# Designing a nanobody against a DUF4440 domain-containing protein

Target, a DUF4440 domain-containing protein from Bacteroidota: MKTTPVLQLHKELLAAIAAKNEPFLREHIRQEFLFTSANADVLNKEAFVKGFAMNPALKLPLFEPSGQQVIMVNETAIVTAVVHINIIRGNNAPEELWERITETYIQDKGQWKLLASQATFIRR

Starting nanobody, numbered sequentially rather than by an antibody scheme: QVQLQESGGGLVQAGGSLRLSCVASGRTSNLKLMVWFRQAPGKERKFVAAIRGERKFYAESVKGRFTISRDNAKNTVHLQMNSLKPEDTAVYYCHSIDSKTSEQYWGKGTQVTVSS

Folding the sequences together gives this model.
Amino acid sequence: MKTTPVLQLHKELLAAIAAKNEPFLREHIRQEFLFTSANADVLNKEAFVKGFAMNPALKLPLFEPSGQQVIMVNETAIVTAVVHINIIRGNNAPEELWERITETYIQDKGQWKLLASQATFIRR
Amino acid sequence: QVQLQESGGGLVQAGGSLRLSCVASGRTSNLKLMVWFRQAPGKERKFVAAIRGERKFYAESVKGRFTISRDNAKNTVHLQMNSLKPEDTAVYYCHSIDSKTSEQYWGKGTQVTVSS
């Protein structure tokens, strides 16, 4: 299998988070989705979409992946990346963060969808 | 190594307008995110607006009334403040973070006073 479609989706999903593109997120994230945040919170799809990606109190001036690696086994893909983040939480001073993410994608009737994601802080 | 200097504050009647400027000097090439904060007497500093590249962000309390813009040639960020209210009275601070070193820089602030 070619890695280009899943790498493209990975980039588009992160861009959709930063742009608050809810329709795109809901179309490409599985209902069974689980996210483990860098603070070890576990969010289901609804909590991730509404509580993080679409949360109006969170602003992401920068949310940019790099260093992608892909492993494919049958109809499953694992993507790792480093995400460079500017985040503004309410009235707090901006933070600049780096996280390593691991994402699990499954192919559903020929279409890749995100099943799981975990983030870990990169200490600089 | 980096200095941020605000200007354009003053006294204005409610409903009026002011335009704040923040000029960055020194080693400015990595100042990608530029932010305005404000602090009213006796309160904590609060986010007002931010700009990075073409992306602009606003606190809900100022959406539709304030516009942030940036002139990269002059290393200047502006905050156009329209329809001012007494609740906008505060010292307004310019802030940035160096995208390579994570060092944070704050200006000294400029006073905005909106009379009723």
């Amino acid at each position: 299998m070619k890695t280009t479609p899943v790498l493209q989706l990975h980039k588009e999903l992160l861009a959709a988070i930063a742009a608050k593109n809810e329709p795109f997120l809901r179309e490409h994230i599985r209902q069974e989705f689980l996210f483990t945040s860098a603070n070890a919170d576990v969010l289901n799809k609804e909590a991730f979409v509404k509580g993080f990606a679409m949360n109006p109190a969170l602003k992401l001036p920068l949310f940019e992946p790099s260093g992608q690696q892909v492993i494919m086994v049958n109809e499953t893909a694992i993507v790792t990346a480093v995400v460079h983040i500017n985040i503004i939480r309410g009235n707090n001073a901006p933070e600049e963060l780096w996280e390593r993410i691991t994402e699990t994608y499954i192919q559903d009737k020929g279409q890749w969808k995100l099943l799981a994601s975990q983030a870990t802080f990169i200490r600089r | 190594q980096v200095q941020l200097q605000e200007s354009g504050g003053g006294l204005v009647q409610a409903g009026g307008s002011l335009r704040l400027s923040c000029v960055a000097s020194g080693r400015t090439s990595n100042l990608k995110l530029m932010v305005w904060f404000r602090q009213a007497p006796g309160k904590e500093r609060k986010f007002v607006a931010a700009i990075r590249g073409e992306r602009k962000f606003y606190a809900e309390s100022v959406k539709g009334r304030f516009t942030i813009s940036r002139d990269n040639a002059k290393n200047t960020v502006h905050l156009q403040m329209n329809s001012l209210k007494p609740e906008d009275t505060a010292v307004y601070y310019c802030h940035s973070i160096d995208s390579k070193t994570s060092e944070q820089y704050w200006g000294k602030g400029t006073q905005v006073t909106v009379s009723s």

Every structure here is a prediction, and every binding outcome is computed from those structures rather than measured.

## The CDR2 loop

Trial 1. What does R55Q do in the binder's CDR2?

Result: Predicted affinity is far lower. In the starting design, our incumbent, Arg55 hydrogen-bonds to the backbone of target Ala18 and Leu60. With glutamine, no reliable pose emerges, perhaps because this shorter, neutral side chain is a poorer partner for backbone carbonyls.

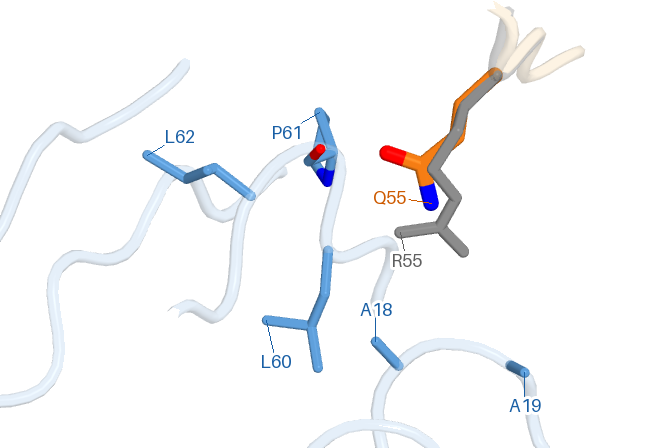
R55Q overlaid on the earlier pose near target Ala18 and Leu60, with the old side chain gray, the new one orange and target residues blue. Throughout, dashed lines are the polar contacts of just the one model drawn; the discussion ignores those that don't recur across predictions.

Trial 2. How do R52M and Y58A in CDR2 fare with H95W in CDR3?

Result: The modelled interaction gets much weaker. Binder Arg52 had packed against target Pro61 and Leu62 and hydrogen-bonded to Asn86, while binder His95 rested on target Pro94 and binder Tyr58 grazed target Lys59. Methionine cannot donate that bond and tryptophan needs more room, but with three changes and an uncertain pose, the cause stays open.

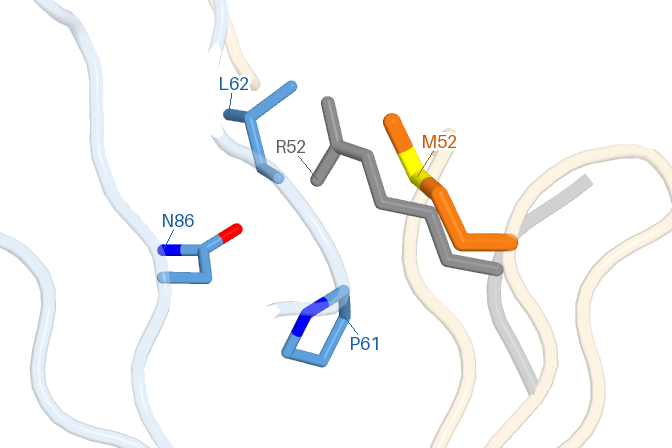
R52M beside target Pro61, Leu62 and Asn86.

## Position 33 in CDR1

Trial 3. What happens with L33D?

Result: Predicted binding is sharply reduced. Binder Leu33 nestles against target Pro61, Asn86 and Pro94, and the aspartate variant finds no dependable pose. Burying a charge against two nonpolar proline rings is probably costly.

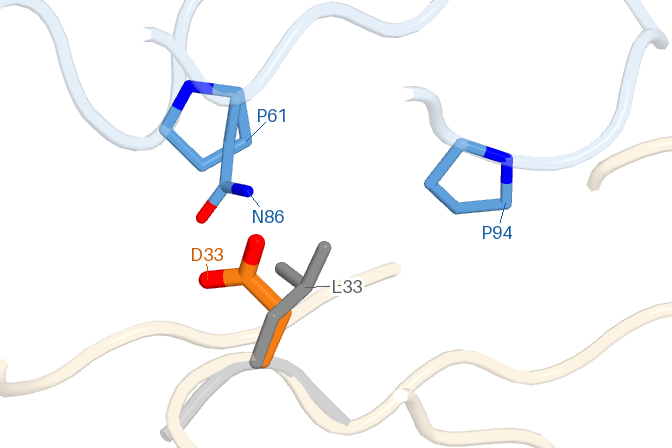
L33D overlaid on the earlier pose, with target Pro61, Asn86 and Pro94.

Trial 4. And the neutral amide, L33N?

Result: This is computed to be strongly unfavorable, again without a settled pose. Charge alone therefore cannot explain the losses here. Asparagine is near leucine in size but polar, suggesting that the target's prolines prefer a hydrocarbon neighbor.

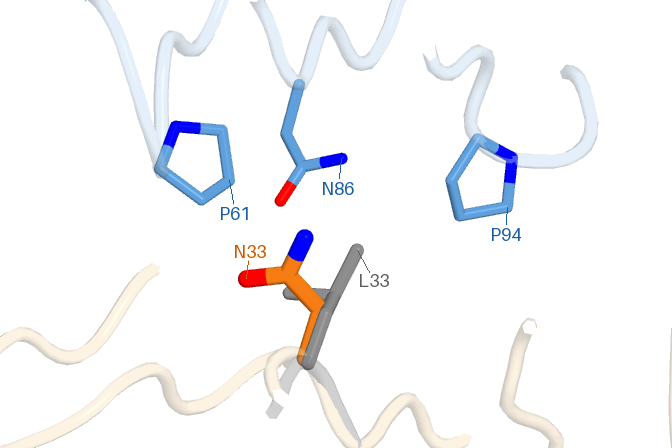
L33N overlaid on the earlier pose, with target Pro61, Asn86 and Pro94.

Trial 5. What comes of pairing L33G with I97L in CDR3?

Result: Predicted affinity is much lower, and the binder cannot be placed with confidence. Glycine removes the side chain that met the target's prolines, while leucine reshapes binder Ile97, which lay against target Glu96. The first seems the greater disruption, though neither is tested alone.

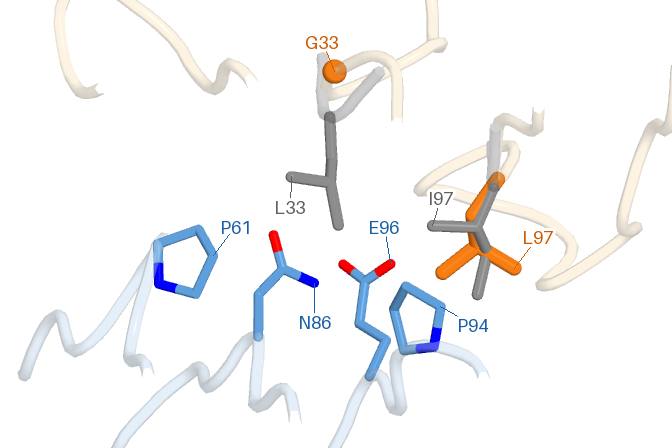
L33G and I97L overlaid on the earlier pose, with target Pro61, Asn86, Pro94 and Glu96.

Trial 6. How does L33F do alongside K100R in CDR3?

Result: The modelled interaction becomes far weaker, with no trustworthy pose. Binder Lys100 only brushed target Arg124, and arginine keeps its charge. Phenylalanine is nonpolar but may be too bulky for Leu33's space, although the pair does not isolate it.

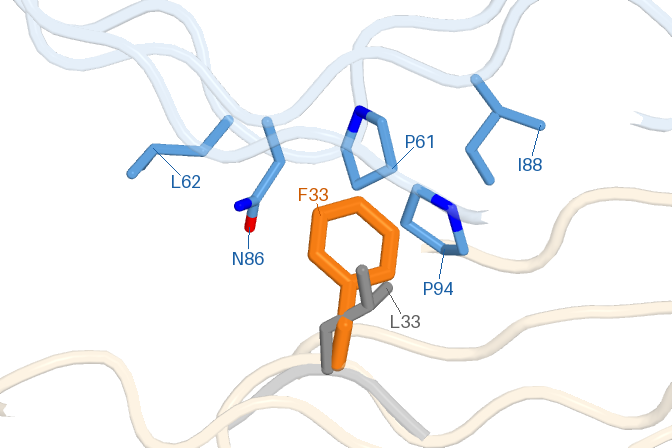
L33F overlaid on the earlier pose, amid target Pro61, Asn86, Ile88 and Pro94.

## CDR2 along target Lys59 to Leu62

Trial 7. What is the effect of F57L?

Result: Predicted binding is improved, and this variant becomes the incumbent. Binder Phe57 lay across target Lys59, Leu60 and Pro61. Leucine keeps the Lys59 and Pro61 contacts, and binder Arg55 now also packs against target Pro61. The smaller side chain may let its neighbor settle closer.

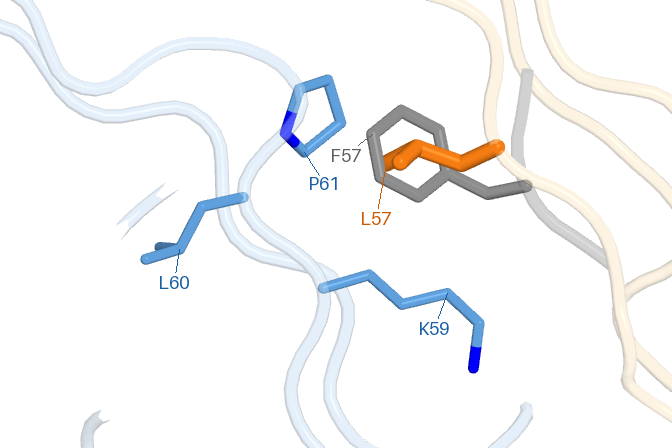
F57L beside target Lys59, Leu60 and Pro61.

Trial 8. What if R52Y and R55Q are made together?

Result: The pair is computed to be highly unfavorable and yields no reliable pose. It removes both Arg52, the binder's hydrogen-bond partner for target Asn86, and Arg55, which bonded to the target backbone. R55Q was already damaging alone, so little can be concluded about tyrosine.

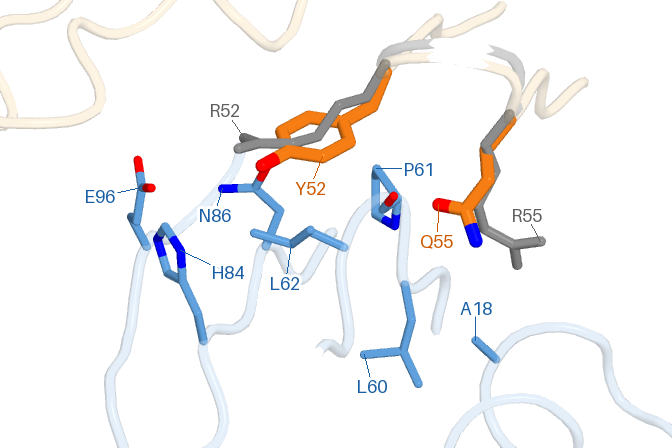
R52Y and R55Q overlaid on the earlier pose, with target Ala18, Leu60, Leu62 and Asn86.

Trial 9. What does R52N do by itself?

Result: Predicted affinity is far lower, and the pose becomes uncertain. Binder Arg52 packed against target Leu62 while bonding to Asn86. Asparagine can form hydrogen bonds too, but probably lacks the reach to do both jobs, and it carries no charge.

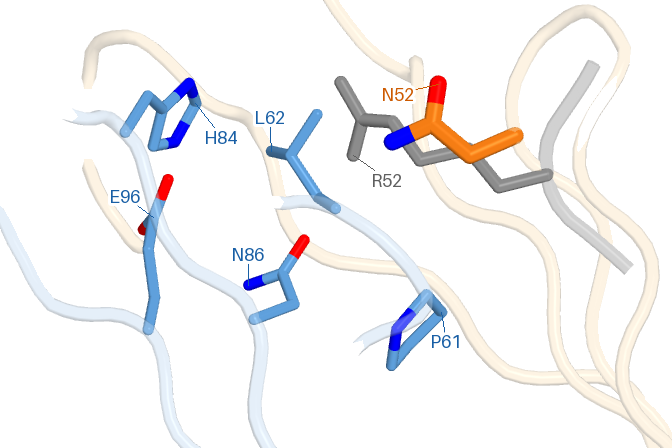
R52N near target Leu62, Asn86 and Glu96.

## CDR3 around target Pro94 to Trp98

Trial 10. How does S99Y fare with Y58K in CDR2?

Result: Predicted binding is greatly reduced. Before and after, binder position 58 just grazes target Lys59, and position 99 just grazes target Glu96 and Trp98. These contacts do not explain the loss.

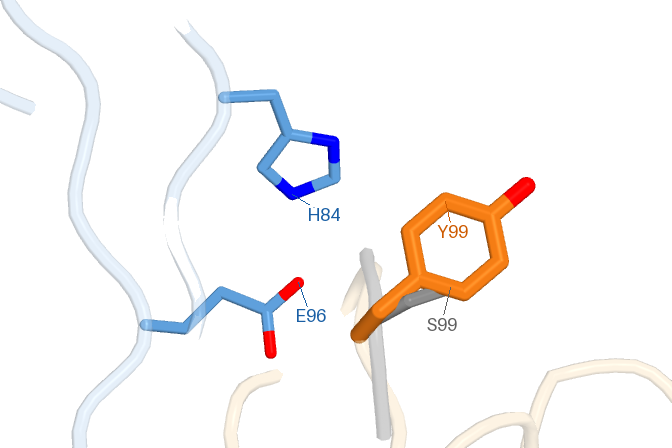
S99Y near target His84 and Glu96.

Trial 11. What follows from combining R52F, I97Y and Q104P?

Result: The modelled interaction gets much weaker, leaving no dependable pose. Phenylalanine cannot replace binder Arg52's hydrogen bond to target Asn86. Binder Ile97 and Gln104 made only slight contact around target Pro94, but a large ring or a rigid proline could distort CDR3. Any of the three may contribute.

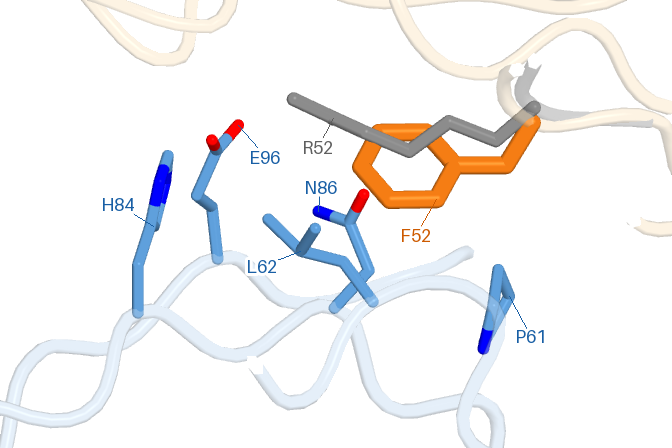
R52F overlaid on the earlier pose, with target Leu62, His84, Asn86 and Glu96.

Trial 12. What about S99R alone?

Result: Predicted affinity is much lower, with no settled pose. Binder Ser99 only skimmed target Glu96 and Trp98. Arginine might seem a natural partner for glutamate, but this spot may lack room for a large side chain, which would also fit the tyrosine in trial 10.

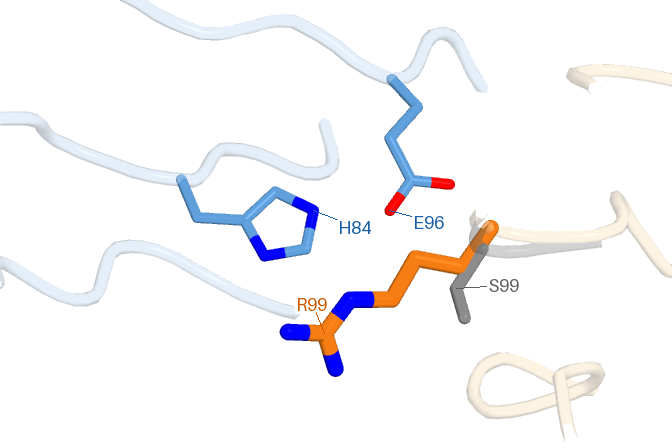
S99R overlaid on the earlier pose, near target His84 and Glu96.

Trial 13. What do S102T and Q104R do together?

Result: The modelled interaction gets stronger, making this the incumbent. Binder Ser102 had no consistent contact, whereas threonine, with its extra methyl group, packs against target Trp98. Binder Gln104 brushed target Ala93 and Pro94, whereas the longer arginine hydrogen-bonds to the Pro94 backbone. Either or both could account for the gain.

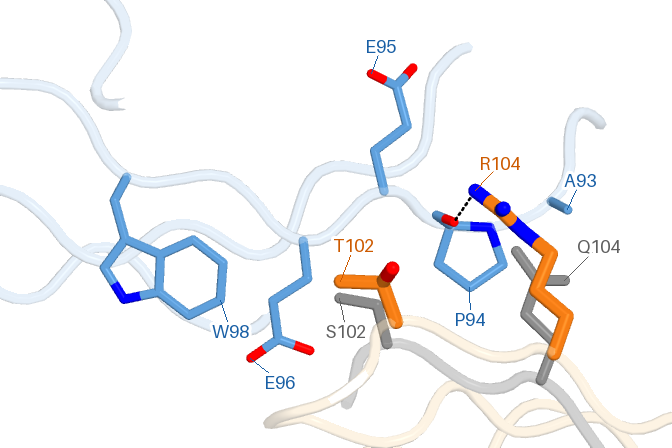
S102T and Q104R beside target Pro94, Glu96 and Trp98.

Trial 14. How do D98N and S99R fare with L33Y in CDR1?

Result: The set is computed to be strongly unfavorable, and its pose is unresolved. Binder Asp98 had no regular target contact. Tyrosine may crowd the target prolines that Leu33 fitted against, but S99R was harmful alone and could explain the loss.

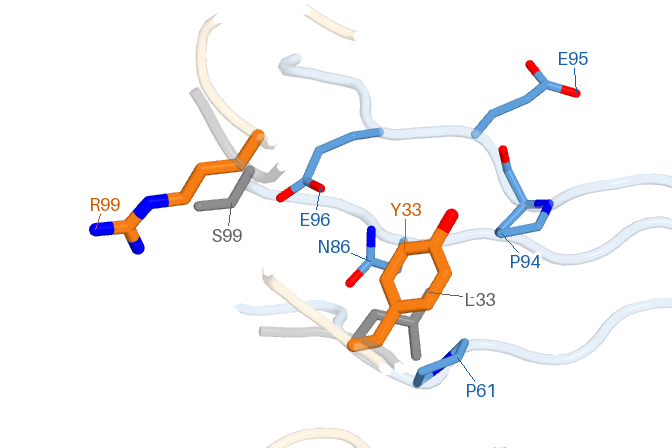
L33Y and S99R overlaid on the earlier pose, with target Pro61, Asn86, Pro94 and Glu96.

Trial 15. What happens when L33N, Y58K and I97L are combined?

Result: Predicted binding is heavily reduced, again with no reliable pose. Binder Tyr58 and Ile97 touched the target only lightly. L33N, which puts a polar group against the target's prolines, caused a similar loss alone, and its companions do not rescue it.

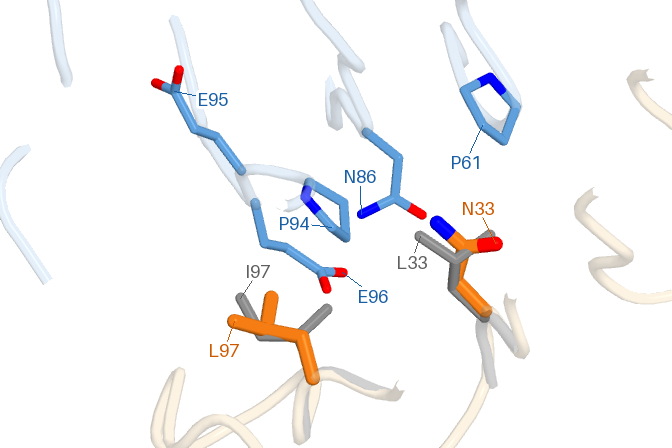
L33N and I97L overlaid on the earlier pose, with target Pro61, Asn86, Pro94 and Glu96.

Trial 16. What does R104N do?

Result: Predicted affinity is far lower. Binder Arg104's hydrogen bond to the backbone of target Pro94 disappears, and asparagine merely brushes Ala93 and Pro94, much as glutamine did. This single change supports a contribution from arginine, probably through its reach.

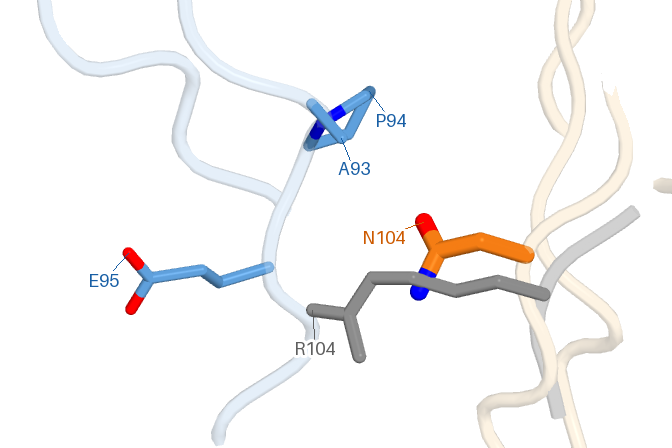
R104N beside target Ala93, Pro94 and Glu95.

## CDR2 together with the other loops

Trial 17. How do R55K, L57F and K100E work together?

Result: Predicted affinity is higher, and all three changes pass into the incumbent. Binder Phe57 regains contact with target Leu60, and binder Glu100 lightly touches target Arg124, possibly helped by their opposite charges. Binder Lys55 stays positive but loses arginine's backbone bond, only grazing target Leu60 and Pro61. Binder Arg52 gains packing on target Pro61 but loses a salt bridge to Glu96. These mixed shifts single out no one cause.

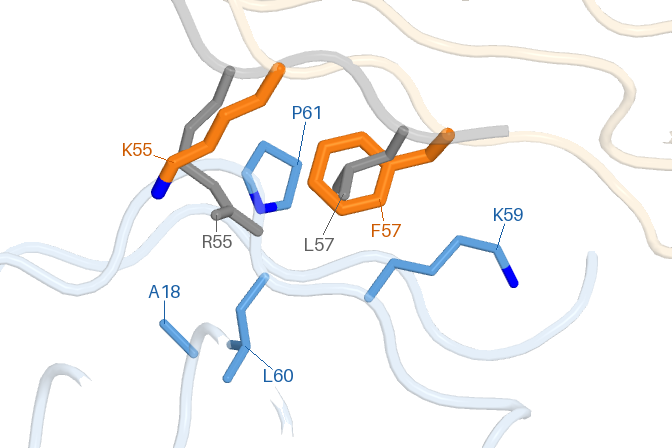
R55K and L57F near target Ala18, Lys59, Leu60 and Pro61.

Trial 18. What comes of L33A, R52L and E100P?

Result: The modelled interaction gets far weaker, and the binder adopts a different pose. Binder Ala33 makes no lasting contact, binder Leu52 meets target Lys59 instead of Pro61, Leu62 and Asn86, and the backbone of binder Pro100 bonds to target Asn21. Removing two central side chains probably unseats the original arrangement.

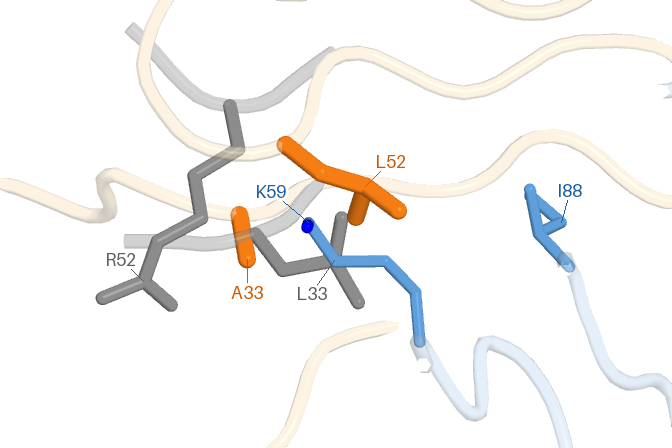
R52L and L33A with the old binder overlaid on the new pose, near target Lys59 and Ile88.

Trial 19. And R52S with I97N?

Result: Predicted binding is greatly reduced, and no convincing pose remains. Serine is probably too short to reproduce binder Arg52's contacts with target Pro61, Leu62 and Asn86. That fits the R52N result, though changing Ile97, the binder's light contact with target Pro94 and Glu96, may also matter.

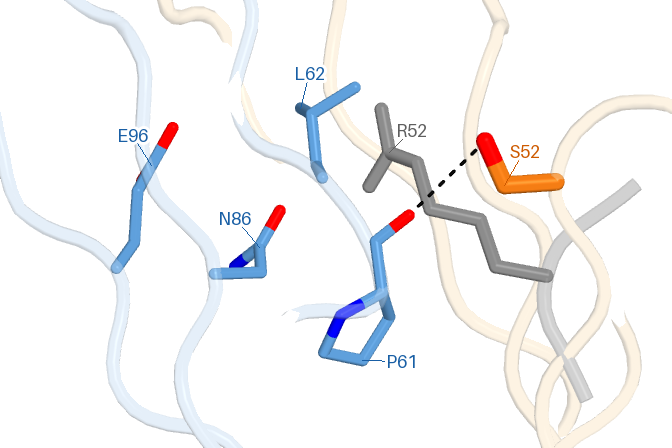
R52S near target Pro61, Leu62, Asn86 and Glu96.

## What this target wants from a binder

The best design comes from trial 17. It carries R55K, K100E, S102T and Q104R, with position 57 back at phenylalanine. Its predicted affinity is far higher than the starting design's, and its interface is modelled with confidence.

Final nanobody: QVQLQESGGGLVQAGGSLRLSCVASGRTSNLKLMVWFRQAPGKERKFVAAIRGEKKFYAESVKGRFTISRDNAKNTVHLQMNSLKPEDTAVYYCHSIDSETTERYWGKGTQVTVSS

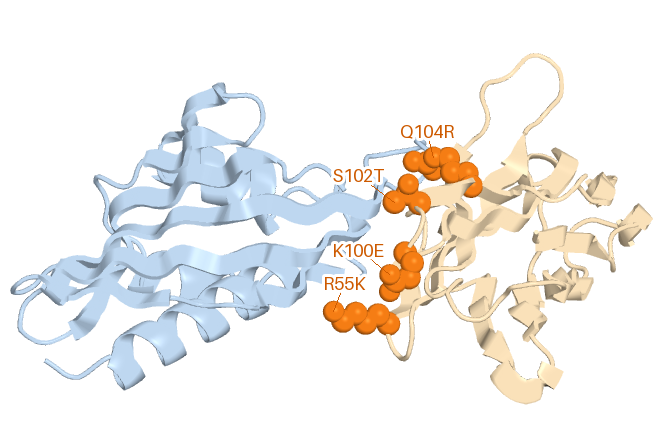
The final complex, with the target pale blue, the binder pale orange and side chains that differ from the start as orange spheres.

The predictions favor a medium-sized nonpolar side chain, leucine, at binder position 33, against target Pro61, Asn86 and Pro94. They favor arginine at binder position 52, long enough to pack against target Pro61 and Leu62 while bonding to Asn86. Every variant that altered either position fared much worse, though many carried other changes.

Binder position 57 suits a hydrophobic residue over target Lys59 and Pro61, with leucine or phenylalanine serving depending on context. Position 55 appears to prefer a long, positive side chain. In CDR3, the favored pairing is Thr102 against target Glu96 and Trp98 with Arg104 bonding to the target's Pro94 backbone. Glu100 is compatible, but its own benefit is unproven.

The binder's framework also carries the interface: Phe37 meets target Asn92 and Pro94, Lys46 meets target Asn91, and Phe47 packs against target Lys59 and Ile88 while forming a backbone hydrogen bond with Asn91. These were never varied, and binder His95, on target Pro94, was changed only in combination.

The predictions argue against polar or charged residues at binder position 33, and less firmly against tiny or aromatic ones. They also discourage replacing Arg52, short neutral amides in place of the positive residues at 55 and 104, and large side chains at 99.